The starting design is a 63-residue minibinder against a clan AA aspartic protease from Eubacteriales, whose sequence here may be a single domain of the protein.

Target: MRIEHRDGLLFTSIKITYKGNSKIINDVVIDTGAATSIIAYDAVEDMGIHVEAGDRIMEYCSADGKKYNGFIKKLNEIKIGSQSINDIEIDFGTIDNSGQIKASIGLDILTKVGAVIDLKNFDFIVN

Starting design: MLRFLYRKDGRIYFVDDDNIVRVYTFAEARRLLAEGKIDLSSGFDERYLRDPDADTPPPWLPN

Folding the sequences together gives this model.
Amino acid sequence: MRIEHRDGLLFTSIKITYKGNSKIINDVVIDTGAATSIIAYDAVEDMGIHVEAGDRIMEYCSADGKKYNGFIKKLNEIKIGSQSINDIEIDFGTIDNSGQIKASIGLDILTKVGAVIDLKNFDFIVN
Amino acid sequence: MLRFLYRKDGRIYFVDDDNIVRVYTFAEARRLLAEGKIDLSSGFDERYLRDPDADTPPPWLPN
């Protein structure tokens, strides 16, 4: 699976499925320095992903001291290359104000799919 | 204690001490306010329960 190296970041694409609706999300950063993954809310608001009673809220702080909130939803599937994870909880919220990053995939997903990042060939390999 | 999250479509959204979203009608929220169950430092304003045009953006949207 291809990695695009631009702007000092590694970009790829994923496919998510929620309540029978699927979407390919481009501009996904691979971030081995992040413990958790997050999807930008504005990348998926057309899929009916929104906060409901009983959902869990996450709070976090940016480096400038601003507080941000995200919410957790269970996706039916997240597909990364040839690998799929079913019934996975993912954070949804704000990643950046520019909208250039639509999701960030961290170690919670990278380790679960056994990802190999080939920086020589810019390949993202999941088995 | 309930921390204010946002108001939308005639409902008011809070987060409880377990970080779980609770959604109430304005009448229910008025009772919670009277019972001292709303954290007033969380950005809650009593006008959210009376003013039909006081919708607030969700915190996961940019300003």
């Amino acid at each position: 699976m291809r990695i695009e190296h631009r702007d000092g970041l590694l970009f790829t694409s994923i496919k998510i499925t929620y309540k029978g609706n699927s979407k390919i999300i481009n501009d996904v950063v691979i971030d081995t320095g992040a413990a958790t993954s997050i999807i930008a809310y504005d990348a998926v608001e057309d899929m009916g992903i929104h906060v409901e009673a009983g959902d869990r809220i996450m709070e976090y702080c940016s480096a400038d001291g601003k507080k941000y909130n995200g919410f957790i939803k269970k996706l039916n599937e997240i597909k990364i290359g040839s690998q799929s994870i079913n019934d996975i909880e993912i954070d949804f919220g704000t990643i950046d104000n520019s909208g250039q990053i639509k999701a960030s995939i961290g170690l919670d997903i990278l380790t679960k799919v056994g990802a190999v990042i080939d920086l020589k060939n810019f390949d993202f390999i999941v088995n | 204690m309930l921390r204010f999250l946002y108001r939308k479509d005639g409902r008011i959204y809070f987060v409880d001490d377990d970080n779980i979203v609770r959604v109430y009608t304005f009448a229910e929220a008025r009772r919670l306010l009277a019972e001292g169950k709303i954290d007033l430092s969380s950005g809650f304003d009593e006008r959210y329960l009376r003013d039909p045009d006081a919708d607030t953006p969700p915190p996961w949207l940019p300003n």

The binder's third strand lies along the target's strand from Gly54 to Ile57, held by backbone hydrogen bonds from binder Asn19 and Val21. Binder Leu5, Tyr13, Val15, Ile20 and Val23 add side-chain contacts between target Val51 and Ile57. In the binder's C-terminal loop, Trp60 rests against target Tyr41, Val51, Phe71 and Gly93 and hydrogen-bonds through its backbone to Thr94, flanked by binder Pro59 and Leu61.

All structures here are computed, and each swap's effect is inferred from a prediction of the interface rather than measured.

## Trial 1: Arg50Lys

Arg50Lys leaves predicted binding about the same and is not kept. The swap preserves a positive charge in the binder's second helix, where neither side chain keeps in contact with the target.

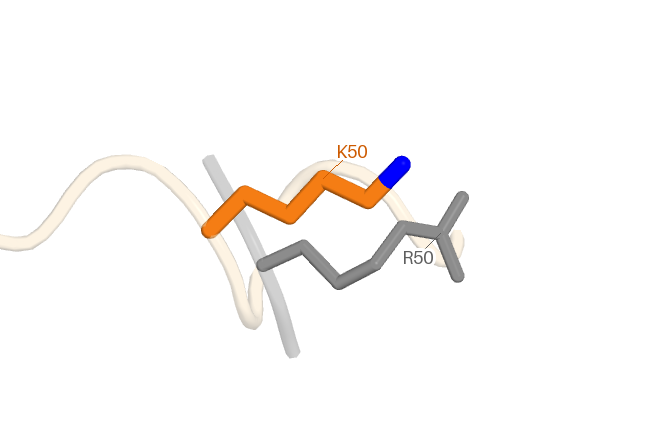
Arg50Lys, with no target residue near enough to draw; close-ups show the old side chain in gray, the new in orange and target residues in blue. Only one of the repeated predictions is pictured each time, with dashes for its possible hydrogen bonds; some don't hold up in repeat predictions, and the text doesn't count them.

## Trial 2: Val21Ser

Val21Ser is predicted to bind more weakly and is dropped. In the binder's third strand, valine fits against target Val51, Glu52, Ala53, Asp55 and Ile57. Serine keeps the strand pairing and hydrogen-bonds to the backbone of target Glu52, Gly54 and Asp55, but of the packing only Ile57 remains. The new bonds probably fail to repay the cost of taking a hydroxyl out of water.

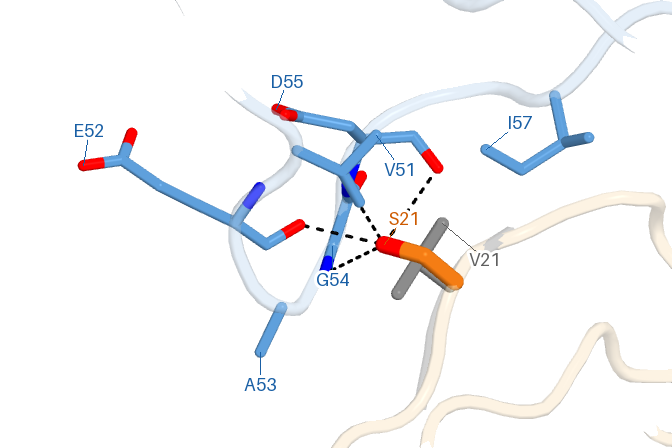
Val21Ser beside target Val51, Glu52, Gly54, Asp55 and Ile57.

## Trial 3: Arg3Lys

Arg3Lys makes no appreciable difference to predicted binding. Neither residue engages the target consistently from this spot on the binder's first strand, and arginine stays.

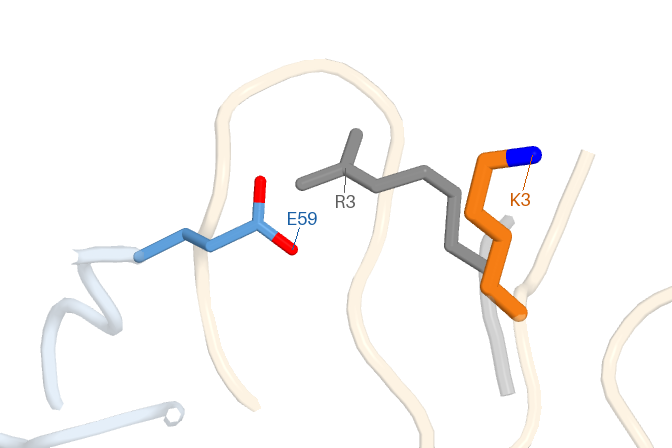
Arg3Lys with target Glu59.

## Trial 4: Trp60Leu

Trp60Leu brings a predicted loss and is set aside. Leucine still reaches target Tyr41, Phe71 and Gly93 and keeps the backbone bond to Thr94, but misses Val51. Binder Pro59 also loses target Asn69, and binder Leu61 loses target Tyr41. A smaller, branched side chain seems to seat the loop less well than a broad ring.

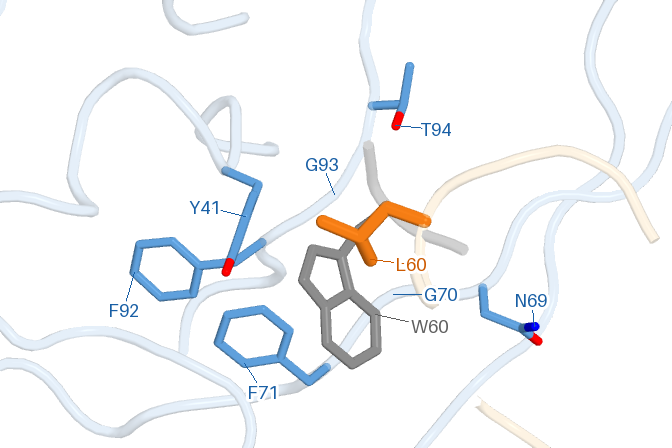
Trp60Leu among target Tyr41, Asn69, Phe71, Gly93 and Thr94.

## Trial 5: Val21Trp

Val21Trp is predicted to bind far more weakly and is discarded. The variant cannot be placed reliably on the target, so its contacts are unknown. Valine sits closely enclosed where the strands pair, and an indole ring is probably too large for that space.

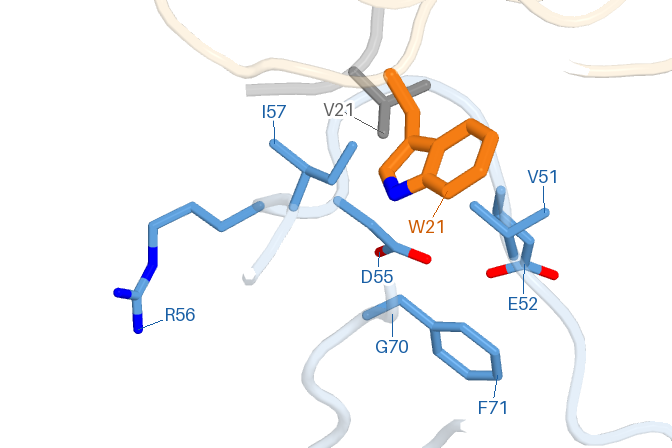
Val21Trp with target Val51, Asp55, Ile57 and Phe71.

## Trial 6: Phe26Ile

Phe26Ile is predicted to bind more tightly and becomes the working design. Neither side chain makes a lasting target contact from the binder's first helix, so the contacts do not explain the gain. An effect on the binder's own packing is possible.

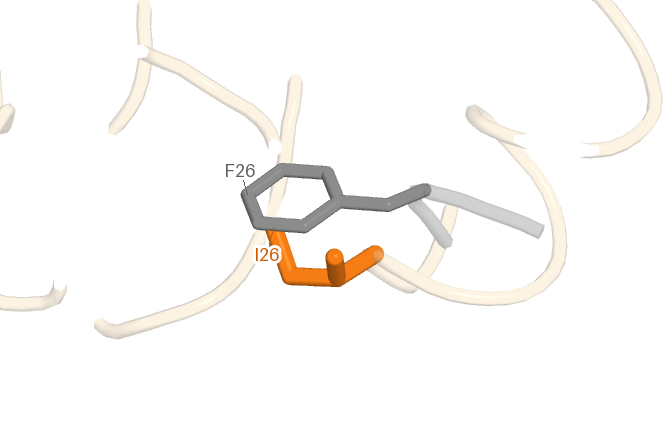
Phe26Ile, with no target residue near enough to draw.

## Trial 7: Trp60Phe

With Trp60Phe, predicted binding is essentially unchanged, and tryptophan stays. Phenylalanine keeps target Tyr41, Val51, Asn69, Phe71 and the backbone bond to Thr94, and exchanges Gly93 for Ile57 and Gly70. Binder Leu5 loses target Ile57. Set beside the leucine result, this suggests that the site favors an aromatic ring but does not need an indole.

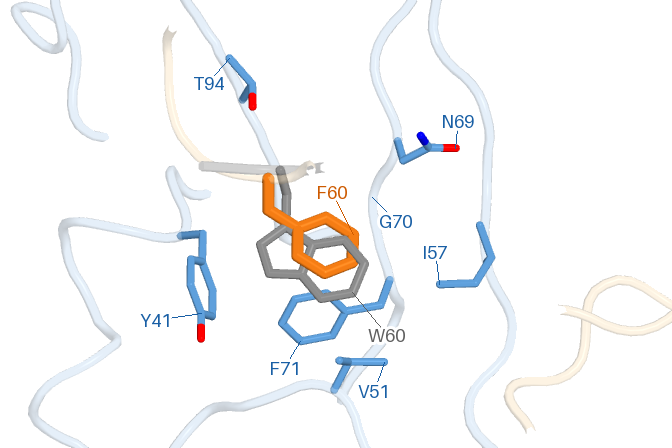
Trp60Phe among target Tyr41, Val51, Ile57, Asn69 and Phe71.

## Trial 8: Ser41Asp

Ser41Asp is neutral for predicted binding and is not adopted. It adds a negative charge to a binder loop that has no regular contact with the target at this position, before or after.

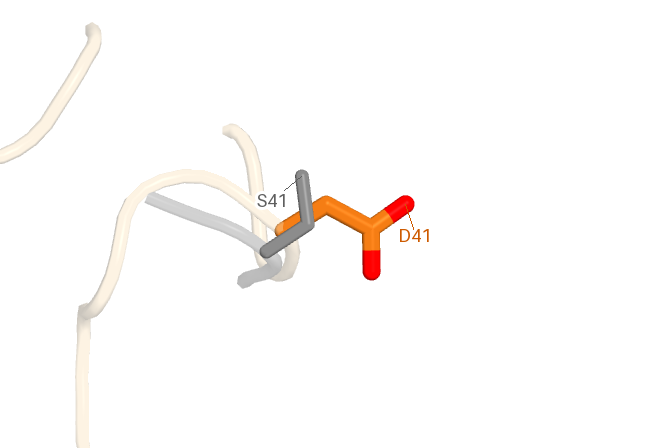
Ser41Asp, with no target residue near enough to draw.

## Trial 9: Val21Leu

Val21Leu is predicted to bind about as well as the working design, which keeps valine. Leucine preserves the strand pairing and meets target Val51, Glu52 and Ile57, though its side chain gives up Ala53 and Asp55. Binder Tyr13 loses target Val51, and binder Leu5 moves from target Ile57 to Asn69. The site appears to absorb a slightly larger aliphatic group through small adjustments.

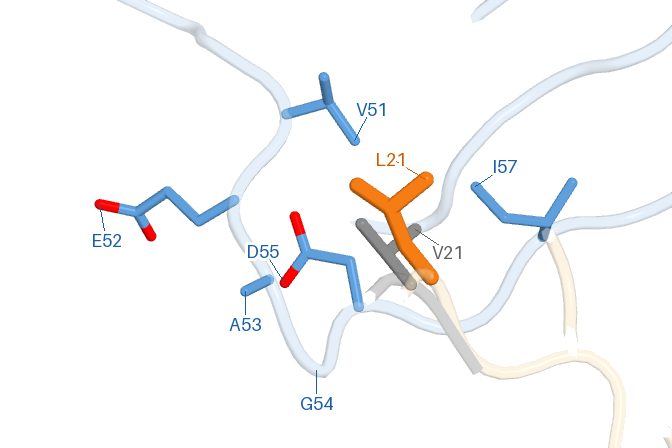
Val21Leu beside target Val51, Glu52, Ala53, Asp55 and Ile57.

## Trial 10: Val15Ile/Trp60Glu

Val15Ile/Trp60Glu gives a large predicted loss, and neither swap is kept. No dependable binding arrangement emerges. Binder Val15 had touched target Ile57, while Trp60 had filled the site around target Tyr41, Val51 and Phe71. A carboxylate on that largely nonpolar surface is the likelier cause, but the swaps are not tested separately.

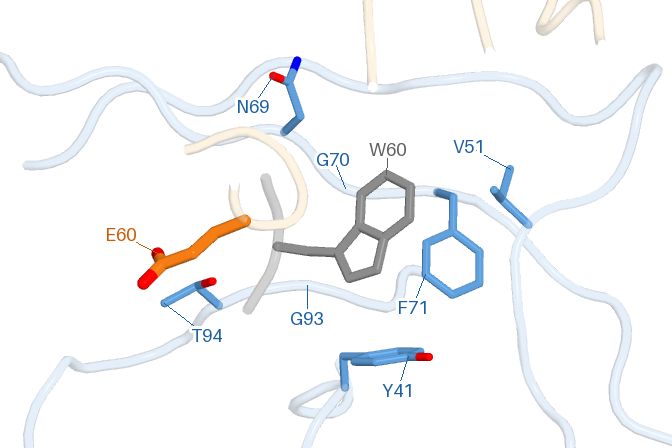
Trp60Glu, with the variant laid onto the earlier design's pose, among target Tyr41, Val51, Phe71 and Thr94.

## Trial 11: Asp9Lys/Trp60Phe

Asp9Lys/Trp60Phe leaves predicted binding level, so the working design stands. The charge reversal falls at a binder loop position with no persistent target contact. Phe60 sits as it did in trial 7, while binder Leu61 picks up target Asp42 and binder Pro62 picks up target Asn97. Added contacts evidently need not add predicted affinity.

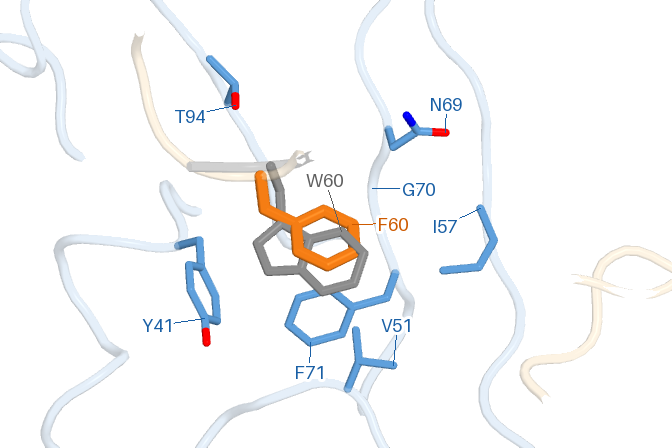
Trp60Phe among target Tyr41, Val51, Ile57, Phe71 and Thr94.

## Trial 12: Pro62Tyr

Pro62Tyr has little effect on predicted binding and is not retained. Near the end of the binder's loop, proline only grazes target Thr94, and the larger tyrosine does no more.

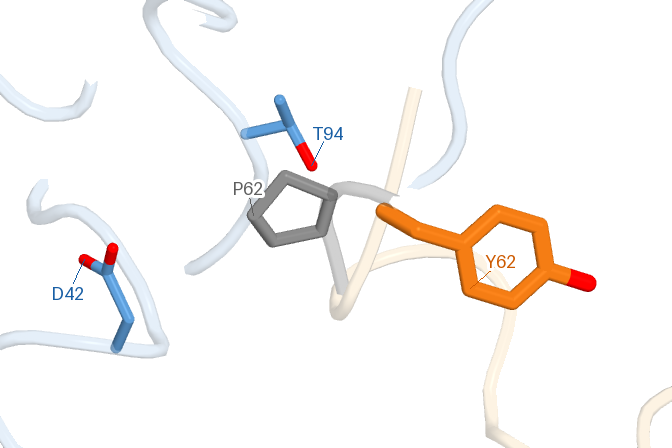
Pro62Tyr near target Asp42 and Thr94.

## Trial 13: Tyr6Gln

Tyr6Gln yields a predicted gain and is carried forward. In the working design, this first-strand tyrosine leans on target Val51, whereas glutamine only brushes it. Binder Leu5 shifts from target Ile57 onto Val51. In the binder's loop, Pro58 gains target Tyr41, Trp60 hydrogen-bonds to the backbone of target Asn69, and Pro59 loses its contact with Asn69. Removing the ring may let neighboring residues settle better.

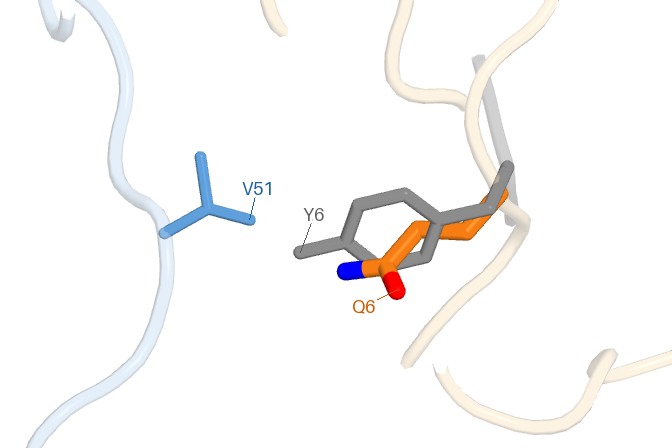
Tyr6Gln beside target Val51.

## Trial 14: Leu61Ile

Leu61Ile is predicted to bind more weakly, and leucine stays. Leucine lies against Tyr41 and Asp42 on the target's helix, while isoleucine reaches only Tyr41. Binder Pro58 loses target Tyr41, binder Pro62 loses target Asp42, and binder Trp60 loses its bond to target Asn69. Branching closer to the backbone may disturb how the whole loop lies.

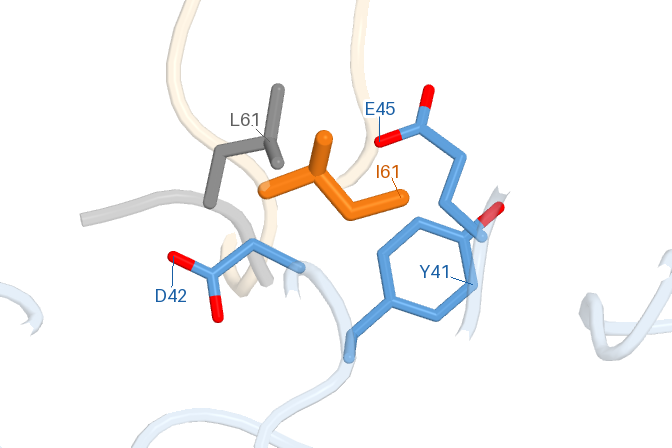
Leu61Ile beside target Tyr41, Asp42 and Glu45.

## Trial 15: Lys8Ser/Val15Tyr

Lys8Ser/Val15Tyr produces no clear change in predicted binding and is not taken up. Serine gives up the first-strand lysine's faint contact with target His50. On the second strand, tyrosine meets target Ile57 as valine did. Binder Leu5 and Trp60 gain Ile57, while Leu5 loses target Val51, Trp60 its bond to target Asn69, and binder Leu61 its contact with target Asp42. These changes may offset one another.

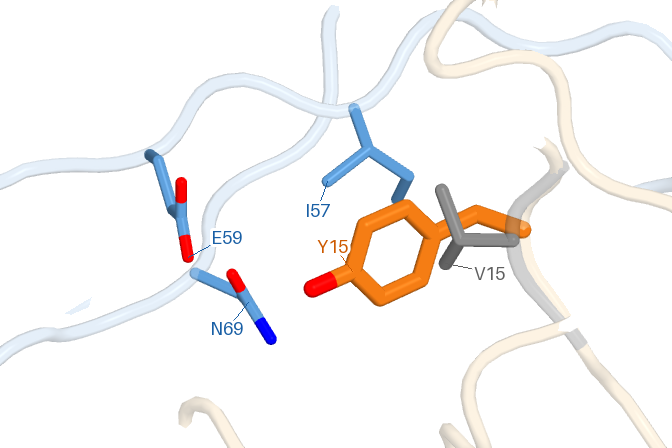
Val15Tyr near target Ile57, Glu59 and Asn69.

## Trial 16: Ala27Glu/Trp60Phe

Ala27Glu/Trp60Phe is predicted to bind more tightly, and both swaps join the working design. Position 27, in the binder's first helix, has no sustained target contact with either residue. Phe60 gives up target Gly93 and the hydrogen bond to Asn69, gains Ile57 and keeps tryptophan's other contacts. Trp60Phe was neutral before Tyr6Gln was present, and Ala27Glu is never tried alone, so the gain cannot be assigned to either.

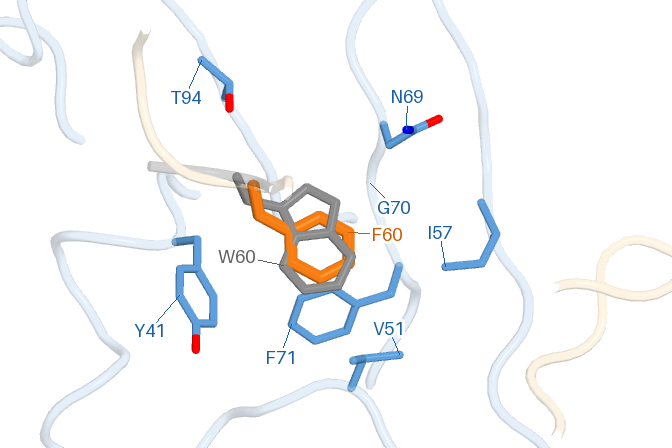
Trp60Phe among target Tyr41, Val51, Ile57, Gly70 and Phe71.

## Trial 17: Val21Ala

Val21Ala leaves predicted binding roughly where it was, and valine is retained. Alanine keeps the backbone bonds to target Gly54 and Asp55 and touches Asp55 and Ile57, but no longer reaches Val51, Glu52 or Ala53. Binder Leu5 also loses target Val51, and binder Phe60 loses target Ile57. Since a small side chain is tolerated, serine's earlier loss probably reflects polarity more than size, although the surrounding sequence has since changed.

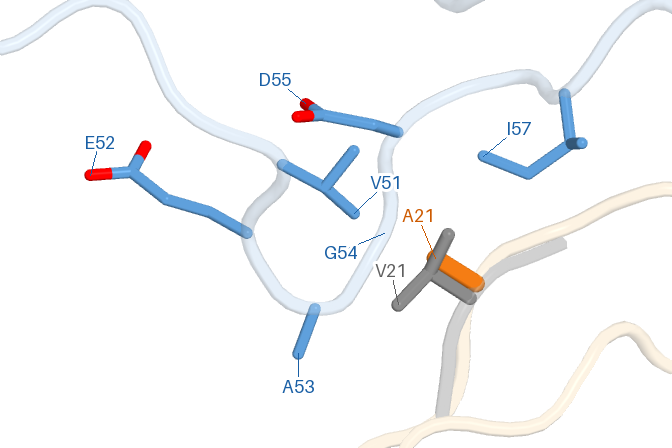
Val21Ala beside target Val51, Ala53, Gly54, Asp55 and Ile57.

## Trial 18: Tyr13Trp/Leu61Ile

Tyr13Trp/Leu61Ile is predicted to bind much more weakly and is dropped. On the binder's second strand, tryptophan keeps target Val51 and adds Glu52, while binder Val21 loses Val51. Ile61 leaves target Tyr41 and Asp42 for Asn69 and a backbone bond with Thr94, and binder Pro62 loses target Asn97, suggesting a displaced loop. Leu61Ile alone already gave a predicted loss, but the share due to Tyr13Trp is unknown.

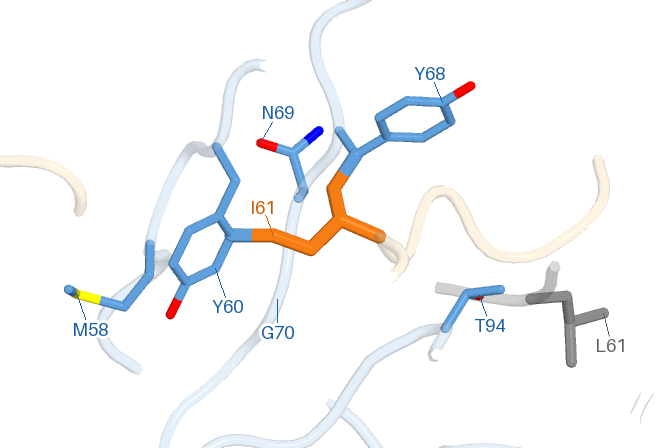
Leu61Ile, with the old binder laid onto the new pose, near target Tyr68, Asn69, Gly70 and Thr94.

## Trial 19: Lys8His/Phe60Leu

Lys8His/Phe60Leu causes a large predicted loss and is not kept. Histidine lacks the binder lysine's light touch on target His50. Leu60 abandons the aromatic site and merely skims target Asn69 and Thr94, while binder Leu61 and Pro62 lose their hold on target Tyr41, Asp42 and Asn97. Losing the ring is the probable main cause, given trial 4, though histidine may contribute.

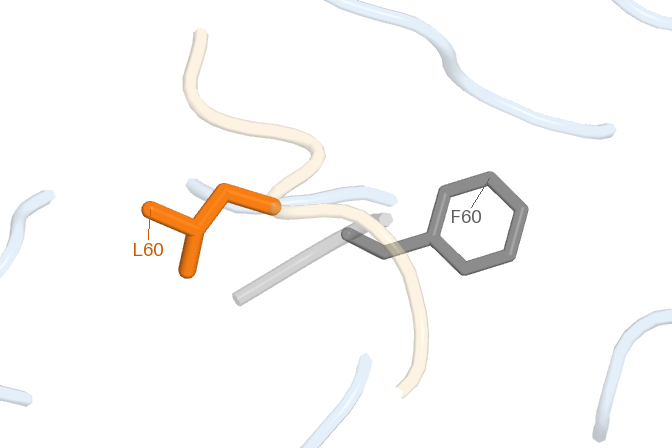
Phe60Leu, with the old binder laid onto the new pose and no target residue near enough to draw.

## The final design

The best design overall comes from trial 16 and carries Tyr6Gln/Phe26Ile/Ala27Glu/Trp60Phe. It is predicted to bind far more tightly than the starting design, with a confidently modelled interface.

Final design: MLRFLQRKDGRIYFVDDDNIVRVYTIEEARRLLAEGKIDLSSGFDERYLRDPDADTPPPFLPN

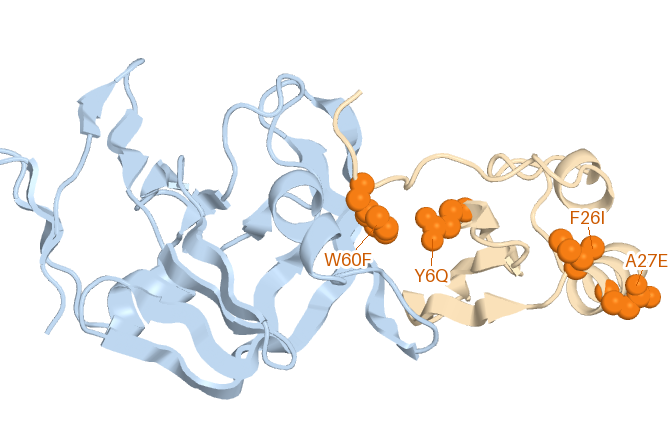
The final complex, with the target in pale blue, the binder in pale orange and the side chains that differ from the start as orange spheres.

## What the target wants

The predictions favor a binder strand paired with target Gly54 to Ile57 through the backbone of positions 19 and 21. Binder position 21 suits a small or medium nonpolar side chain: alanine, valine and leucine all serve, while serine and especially tryptophan are best avoided. Binder Leu5, Tyr13 and Val15 cover target Val51 and Ile57, and glutamine is favored over tyrosine at neighboring position 6.

They also favor an aromatic anchor at binder position 60, phenylalanine or tryptophan, set against target Tyr41, Val51 and Phe71 with its backbone bonded to Thr94. Leucine there is disfavored, and glutamate probably is too. Binder position 61 does better with leucine than isoleucine against target Tyr41 and Asp42. Away from the interface, most swaps leave predicted binding unchanged, but Ile26 is favored, as is Glu27 in combination with Phe60, for reasons the contacts do not reveal.